# Fitting an antibody to the arginines and aromatics of a KTSC domain

This site asks a binder to handle charge and hydrophobic surface together. It mixes arginines, which need polar partners but can also pack along their length, with aromatic rings, spread across a helical stretch and neighbouring strands. The target is a KTSC domain-containing protein from Thermomonosporaceae, and the binder is an antibody Fv.

Target: MVLTPISSSHLLAAGYDSTTRTLSVQFKGGEIYQYFEVPGSIYEEMVRAQPHPWSAVNRTLRAGYAYRRLS

Starting Fv: VH: QVQLVQSGAEVKKPGSSVKVSCKASGGTLSDYAISWVRQAPGQGLEWMGGIFPFLGKTNYAQKFQGRVTITADESTSTAYMELSSLRSEDTAVYYCARTSDFDDDDPTQQYSAFGIWGQGTTVTVSS VL: QSALTQPASVSASPGQSITISCTGTSSDIGGGFLVSWYQQHPGKAPKLLIFDDNKRPSGVSHRFSGSKSGNTASLTISGLQAEDEADYYCASAVGPNTWVFGTGTKVTVL

Predicted complex (target, then binder):
Amino acid sequence: MVLTPISSSHLLAAGYDSTTRTLSVQFKGGEIYQYFEVPGSIYEEMVRAQPHPWSAVNRTLRAGYAYRRLS
Amino acid sequence: QVQLVQSGAEVKKPGSSVKVSCKASGGTLSDYAISWVRQAPGQGLEWMGGIFPFLGKTNYAQKFQGRVTITADESTSTAYMELSSLRSEDTAVYYCARTSDFDDDDPTQQYSAFGIWGQGTTVTVSS
Amino acid sequence: QSALTQPASVSASPGQSITISCTGTSSDIGGGFLVSWYQQHPGKAPKLLIFDDNKRPSGVSHRFSGSKSGNTASLTISGLQAEDEADYYCASAVGPNTWVFGTGTKVTVL
Repeated sequence: MVLTPISSSHLLAAGYDSTTRTLSVQFKGGEIYQYFEVPGSIYEEMVRAQPHPWSAVNRTLRAGYAYRRLS
Repeated sequence: QVQLVQSGAEVKKPGSSVKVSCKASGGTLSDYAISWVRQAPGQGLEWMGGIFPFLGKTNYAQKFQGRVTITADESTSTAYMELSSLRSEDTAVYYCARTSDFDDDDPTQQYSAFGIWGQGTTVTVSS
Repeated sequence: QSALTQPASVSASPGQSITISCTGTSSDIGGGFLVSWYQQHPGKAPKLLIFDDNKRPSGVSHRFSGSKSGNTASLTISGLQAEDEADYYCASAVGPNTWVFGTGTKVTVL
């Protein structure tokens, strides 16, 4: 998964893999979280919502999708 | 504060169904994952499945697939769990649990654990 | 599908520290899925003690701490008190959209 820099007060980067339906975000602290079974429309919403991408989606991701911390 | 209030105890015969309700008081369910967890007498906690009402998304543990149906009514802030084809080993306390409130001052916090639990509903399956 | 493995029981005297292990696989705990810990007194609903591996909710004593290494998460209770006598469960996702509890540990205060 390739993470692309994103304009945000909370995130450094984000990326979406449509083959695995996996959303990855990197926080300013360096932590990388990966969310599973995520529709691509959520990633598109993040991109459209710059400079506030995390505010746009974070409640849905944290409540509705399994996730793991990669680092 | 938010409380989850579950329906009362049930005594059921084998082969029947039970539907347990879980009503949020002082808050809402629509933006939170709600899970159902059971505990047979003297046994541990067992995750059955859950729902995220905002998306209508449901997931079931493989063991219960085909026998459990989890729903939510956002207008009444109530979740339901229905278990069919009851057997004696389904005798247990059934809990609903909701994810905790997110910390709006720290939106990076990954706060998905079950911080709010109902009081439990005892279901007894006997002939 | 398998429950996370915990010791069946742990005991210690008041004031001592104990550690409860929670062992999964590289597909769950070892894969980066986050662990939570729950305390359950007899006849009561579980109570969240630790979330996100090592974080405490507001109102939970600093005597409870969590850690994780490899496939194993740990709950440490320091300064053991009589009211800590309870059952303790870990929990983790074990795949996308599937969650499991540990087998449970009975803590006895001697």

Every structure and outcome here comes from computational prediction, with no experimental check. H: and L: mark the binder's heavy and light chains, and unprefixed residues belong to the target. Numbering is sequential along each chain rather than following an antibody scheme. Each candidate is built on the current lead and compared with it.

## The strand face and the helical edge

The first candidate is L:D53S + L:P96L. In CDR-L2, L:Asp53 forms a salt bridge with Arg69, while L:Pro96 in CDR-L3 rests on Phe36. Relative to the starting design, the pair is likely detrimental to binding. No reliable pose emerges, so either the missing charge or the loss of proline's rigidity could be responsible.

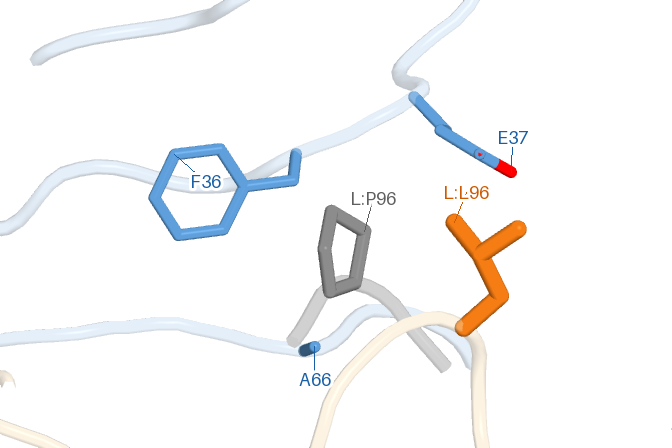
L:P96L near Phe36, Glu37 and Ala66, with the old side chain gray, the new one orange and target residues blue. Only one of the repeated predictions is pictured each time, with dashes for its possible hydrogen bonds; the text goes by what most predictions agree on, which may be fewer bonds.

Next comes H:D31E + L:G95Y. H:Asp31 in CDR-H1 packs and pairs its charge with Arg59, and L:Gly95 only grazes Ala66. Per the model, the pair probably boosts affinity, and it becomes the current lead. H:Glu31 merely brushes Arg59 and Ala63, but H:Asp104 picks up a salt bridge to Arg59. L:Tyr95 lies against Phe36, and L:Pro96 and L:Asn97 now reach Glu37. The added ring is a plausible contributor, though the substitutions are not separated here.

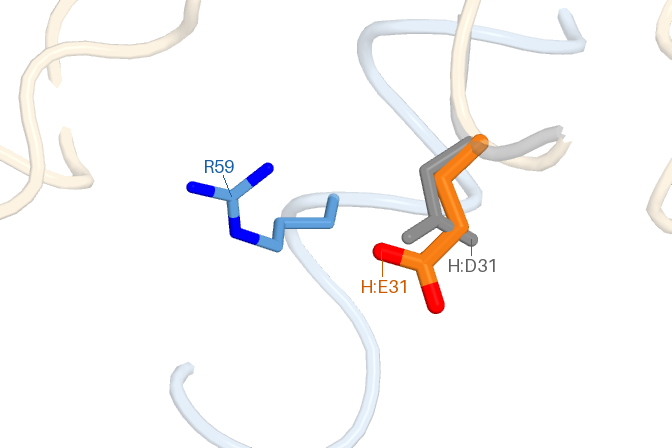
H:D31E beside Arg59.

H:F52L + L:D53G changes the CDR-H2 ring covering Thr60, Ala63 and Gly64, along with the acid facing Arg69. With both present, the binder's hold is predicted to loosen sharply. H:Leu52 reaches only Gly64, and L:Gly53 has no lasting contact. Reduced helix coverage and a lost salt bridge may both matter.

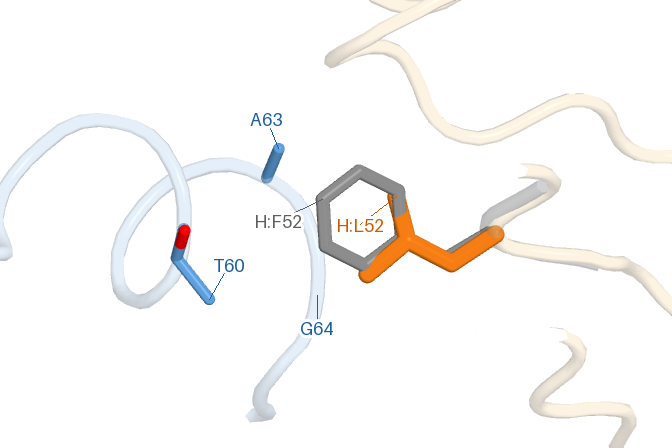
H:F52L against Thr60, Ala63 and Gly64.

## CDR-H3 and CDR-L1 around the aromatics

In H:S112Q + L:F33G, the original serine packs and hydrogen-bonds with Tyr67, and the phenylalanine nestles against Phe36, Tyr67 and Arg68. The combination is likely very detrimental to binding. The model cannot place the binder with confidence. Glycine would leave that patch uncovered, and glutamine may crowd Tyr67.

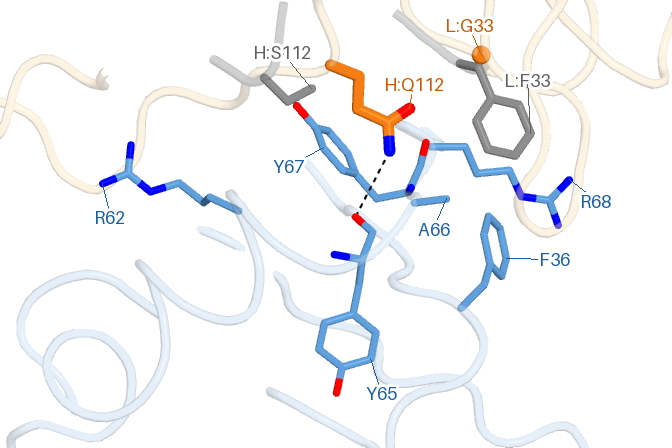
H:S112Q + L:F33G among Phe36, Arg62, Tyr67 and Arg68.

H:P107D + L:F33D replaces the same ring and a CDR-H3 proline that touches His10 and bonds through its backbone to Trp54. Per the model, affinity probably falls steeply. Again there is no dependable pose. Burying carboxylates against aromatic surfaces is costly, which could apply at either position.

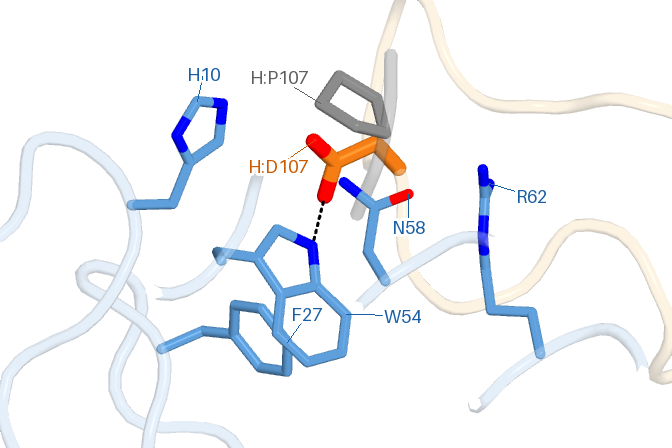
H:P107D near His10, Phe27, Trp54 and Arg62.

L:F33Y alone adds just a hydroxyl to the ring touching Phe36, Tyr67 and Arg68. With it, the hold is expected to loosen greatly. Tyrosine keeps all three neighbours, but elsewhere H:Phe52 leaves Thr60, H:Asp104 loses its salt bridge, and H:Ser112 loses its hydrogen bond to Tyr67. Perhaps the hydroxyl fits poorly and shifts the whole binder.

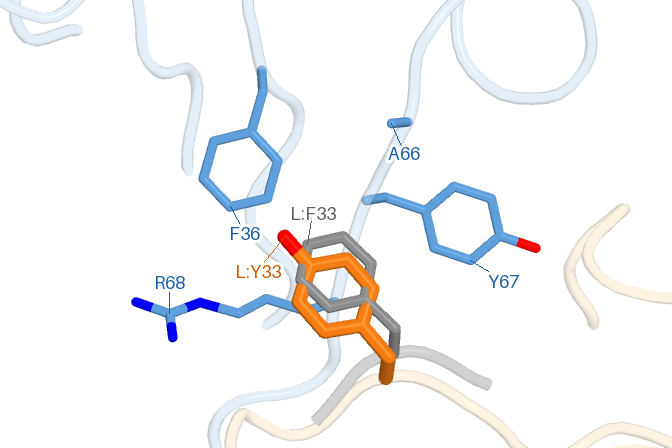
L:F33Y among Phe36, Ala66, Tyr67 and Arg68.

H:T108H + L:F33S alters that ring together with a threonine lying against His10 and Phe27. This pair is likely to harm binding severely. No trustworthy pose results. Histidine's effect is unknown, but the result fits a need for a sizeable, nonpolar side chain at L:33.

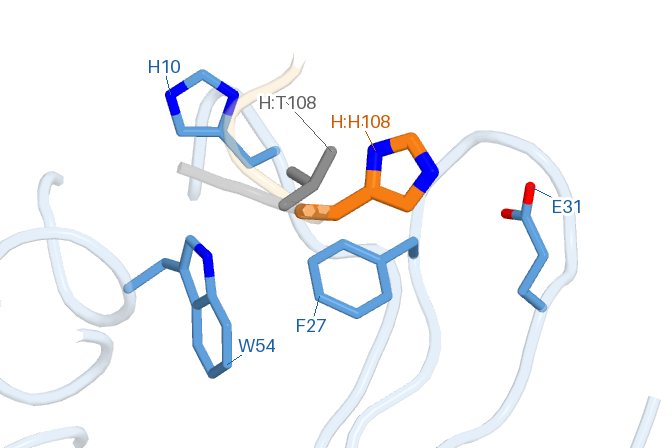
H:T108H near His10, Phe27, Glu31 and Trp54.

## The heavy chain along the helix

H:F52Y + H:F54K changes two CDR-H2 rings, the first covering Thr60, Ala63 and Gly64, the second just skimming Thr60. Per the model, this probably raises affinity, and it takes over as the current lead. H:Tyr52 keeps the same coverage and H:Lys54 hydrogen-bonds to Thr60, although H:Gln110 leaves Arg62 and H:Ser112 gives up a hydrogen bond to Tyr67. Trading an underused ring for a polar contact may help, but either substitution could be responsible.

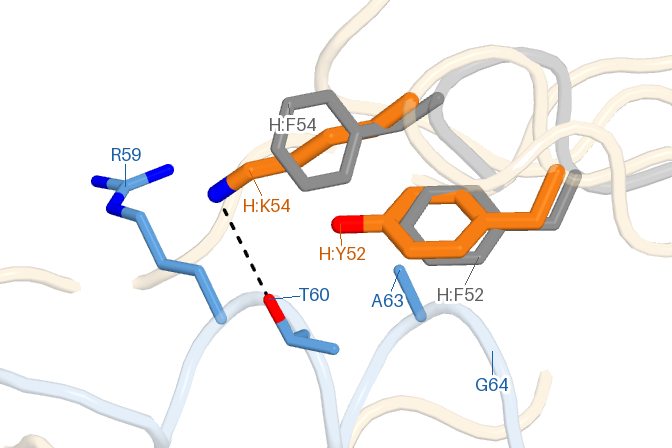
H:F52Y + H:F54K alongside Arg59, Thr60, Ala63 and Gly64.

H:Q109Y replaces a residue whose backbone hydrogen-bonds to Arg62. With it, the binder's hold is predicted to stay about the same, so the current lead stands. Tyrosine makes the same bond, suggesting that the side chain matters little.

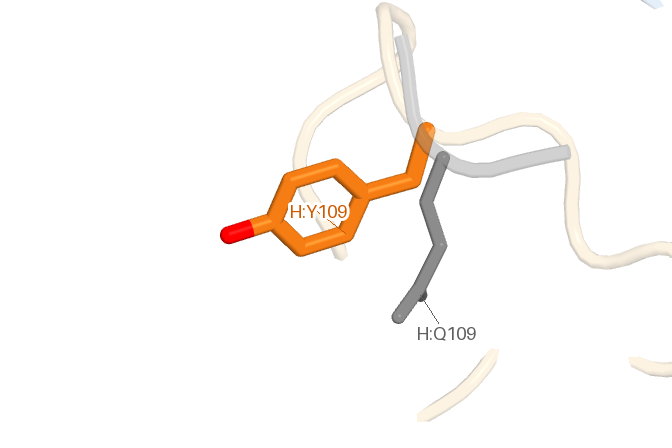
H:Q109Y, with no target residue close enough to draw.

H:Y32W enlarges a CDR-H1 ring that only brushes Arg59 and Ala63. It is likely neutral for binding and is not kept. Tryptophan finds no persistent contact, as might be expected at the rim of the interface.

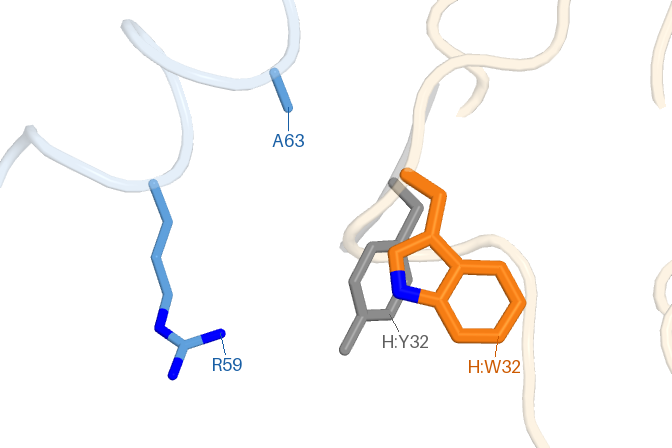
H:Y32W near Arg59 and Ala63.

H:Y52W enlarges the ring over Thr60, Ala63 and Gly64. Per the model, it probably lowers affinity. Tryptophan stays on Ala63 and Gly64 and gains a hydrogen bond to the Ala63 backbone, but leaves Thr60. A single six-membered ring seems to match this stretch of helix better.

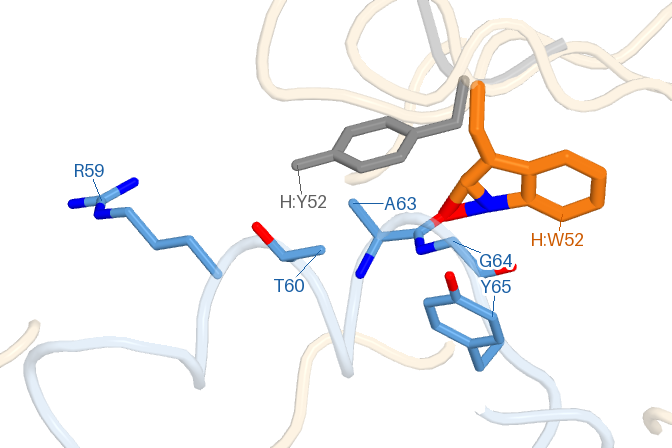
H:Y52W over Thr60, Ala63 and Gly64, with Arg59 and Tyr65 nearby.

## CDR-H2 and the light-chain loops

H:L55G + L:G32R removes a leucine resting on Tyr65 and replaces a glycine that bonds backbone to backbone with Arg69. With both, the hold is predicted to weaken greatly. L:Arg32 keeps that bond, packs along Arg68, Arg69 and Leu70, and bonds to the Leu70 backbone. However, H:Gly55 loses Tyr65, and L:Asn97 loses its hydrogen bond to Glu37. These losses, or the added positive charge beside two arginines, may outweigh the gains.

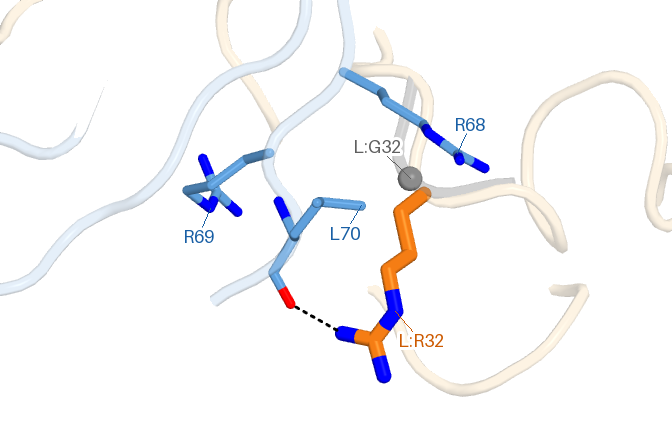
L:G32R beside Arg68, Arg69 and Leu70.

H:Y52I + L:F33Y changes both the ring on the helix and the ring against Phe36, Tyr67 and Arg68. It is likely very damaging to binding. H:Ile52 misses Thr60, and while L:Tyr33 retains its neighbours, L:Asn97 trades its hydrogen bond with Glu37 for one with the Ala66 backbone. Since L:F33Y fared badly alone, isoleucine's share is unclear.

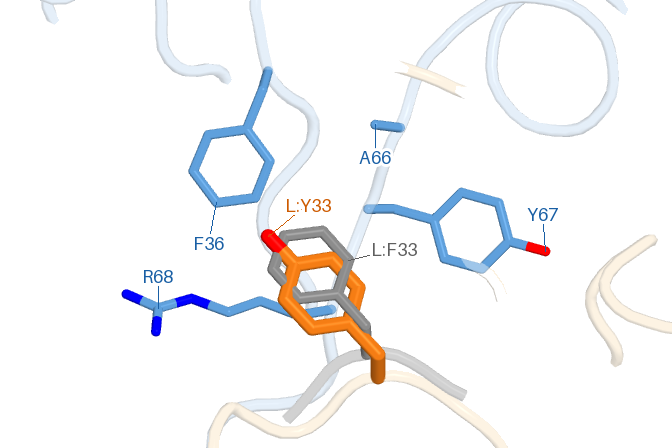
L:F33Y against Phe36, Ala66, Tyr67 and Arg68.

L:Y95T takes away the CDR-L3 ring lying on Phe36. Per the model, affinity probably drops a long way. Threonine makes no stable contact, L:Asn97 shifts from packing on Glu37 to Ala66, and H:Phe102 leaves Ala63. This single substitution supports the idea that the tyrosine both covers Phe36 and positions its loop.

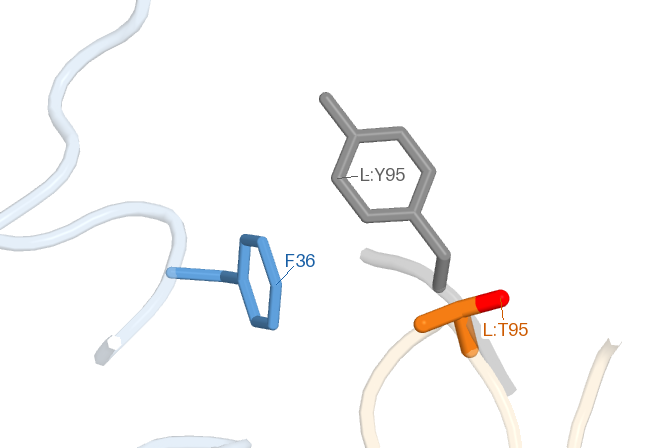
L:Y95T next to Phe36.

## CDR-H3 and its surroundings

H:A113G trims a CDR-H3 residue with no regular target contact. With it, the hold is predicted to tighten, making this the current lead. Glycine does not engage the target either, and H:Ser112 loses a backbone hydrogen bond to Tyr67. The contacts do not explain the gain, though extra backbone freedom might.

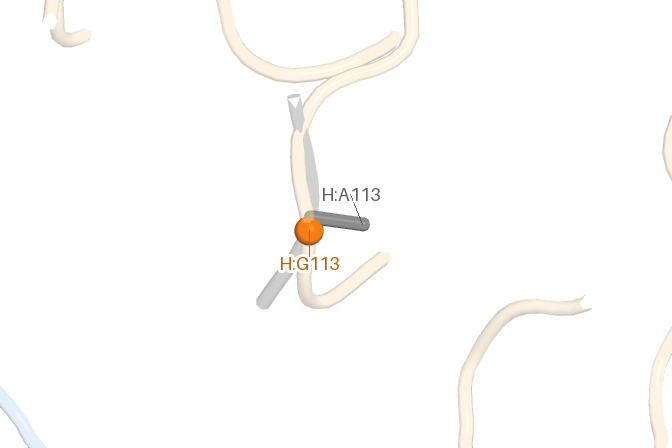
H:A113G, with no target residue within drawing range.

H:T58I + H:T108S changes one threonine that stays clear of the target and another that touches Phe27. The pair is likely neutral for binding and is not carried forward. H:Ile58 remains out of contact, while H:Ser108 keeps Phe27 and hydrogen-bonds to Glu31. Losses elsewhere, including the H:Asp104 salt bridge, may cancel that addition.

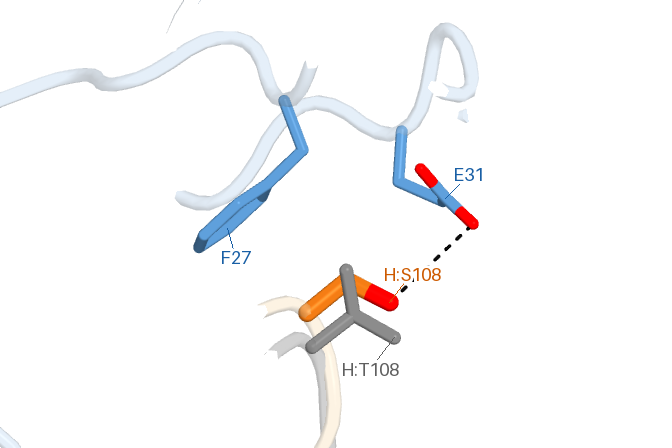
H:T108S beside Phe27 and Glu31.

L:G32N + L:L34A replaces the glycine bonded to the Arg69 backbone and a leucine packed against Tyr67 and Arg69. Per the model, this probably reduces affinity. L:Asn32 preserves the backbone pairing and adds a bond to Arg69, but L:Ala34 falls out of contact. Lost leucine packing is a plausible cause, though not an isolated one.

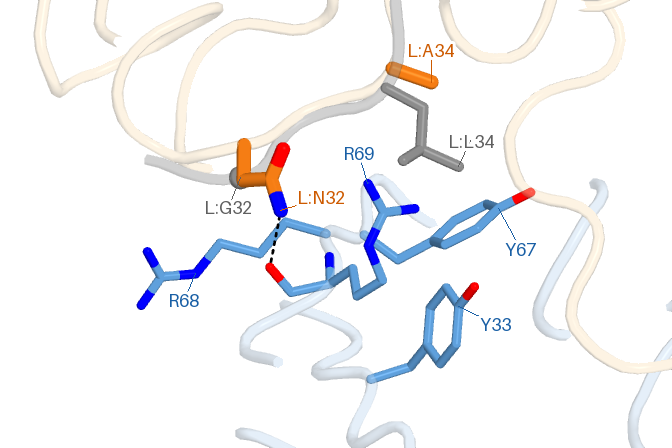
L:G32N + L:L34A near Tyr33, Tyr67, Arg68 and Arg69.

In H:Q110N + L:N97F, the original glutamine packs on Tyr33 and Tyr67 and hydrogen-bonds to Tyr35 and, through its backbone, Tyr67. The original asparagine packs and bonds with Glu37. With both substitutions, the hold is expected to loosen. H:Asn110 keeps most contacts and touches Arg62, but lacks the backbone bond. L:Phe97 moves onto Gly64, Tyr65 and Ala66, and L:Pro96 also leaves Glu37. The new packing apparently does not repay the lost contacts.

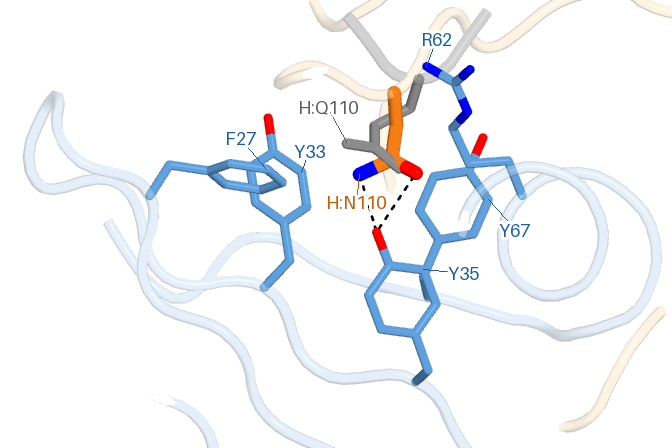
H:Q110N among Phe27, Tyr33, Tyr35, Arg62 and Tyr67.

## The interface as a whole

The best design carries H:D31E + H:F52Y + H:F54K + H:A113G + L:G95Y. It has a confidently modelled interface and is predicted to bind far better than the starting Fv.

Final Fv: VH: QVQLVQSGAEVKKPGSSVKVSCKASGGTLSEYAISWVRQAPGQGLEWMGGIYPKLGKTNYAQKFQGRVTITADESTSTAYMELSSLRSEDTAVYYCARTSDFDDDDPTQQYSGFGIWGQGTTVTVSS VL: QSALTQPASVSASPGQSITISCTGTSSDIGGGFLVSWYQQHPGKAPKLLIFDDNKRPSGVSHRFSGSKSGNTASLTISGLQAEDEADYYCASAVYPNTWVFGTGTKVTVL

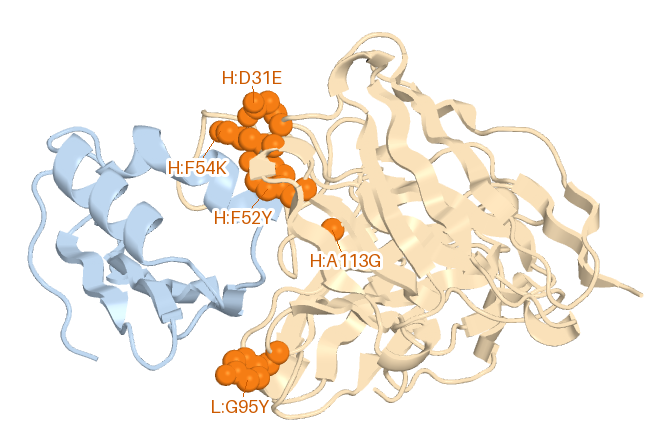
The final complex, with the target pale blue, the binder pale orange and side chains that differ from the start as orange spheres.

On the strand face, the predictions favor phenylalanine at L:33 against Phe36, Tyr67 and Arg68, and tyrosine at L:95 on Phe36. These have the clearest support, since even adding a hydroxyl to the first or shrinking the second to threonine carries a large predicted cost. On the helix, they favor tyrosine over tryptophan at H:52, covering Thr60, Ala63 and Gly64, with H:Lys54 as a polar partner for Thr60. Glycine is preferred to alanine at H:113 for reasons that remain unclear.

The supporting contacts are less directly tested. The favored design has acids at H:104 and L:53 for Arg59 and Arg69, leucines at H:55 and L:34 for Tyr65 and Tyr67, and amides at H:110 and L:97 for Tyr35 and Glu37. H:Phe102 and H:Pro107 pack beside them, and backbone bonds secure Trp54, Arg62, Arg68 and Arg69. Extra bulk at H:32 or H:109 brings no predicted benefit. The predictions argue against stripping side chains from packed positions, making L:33 polar, or adding new contacts at the expense of established ones.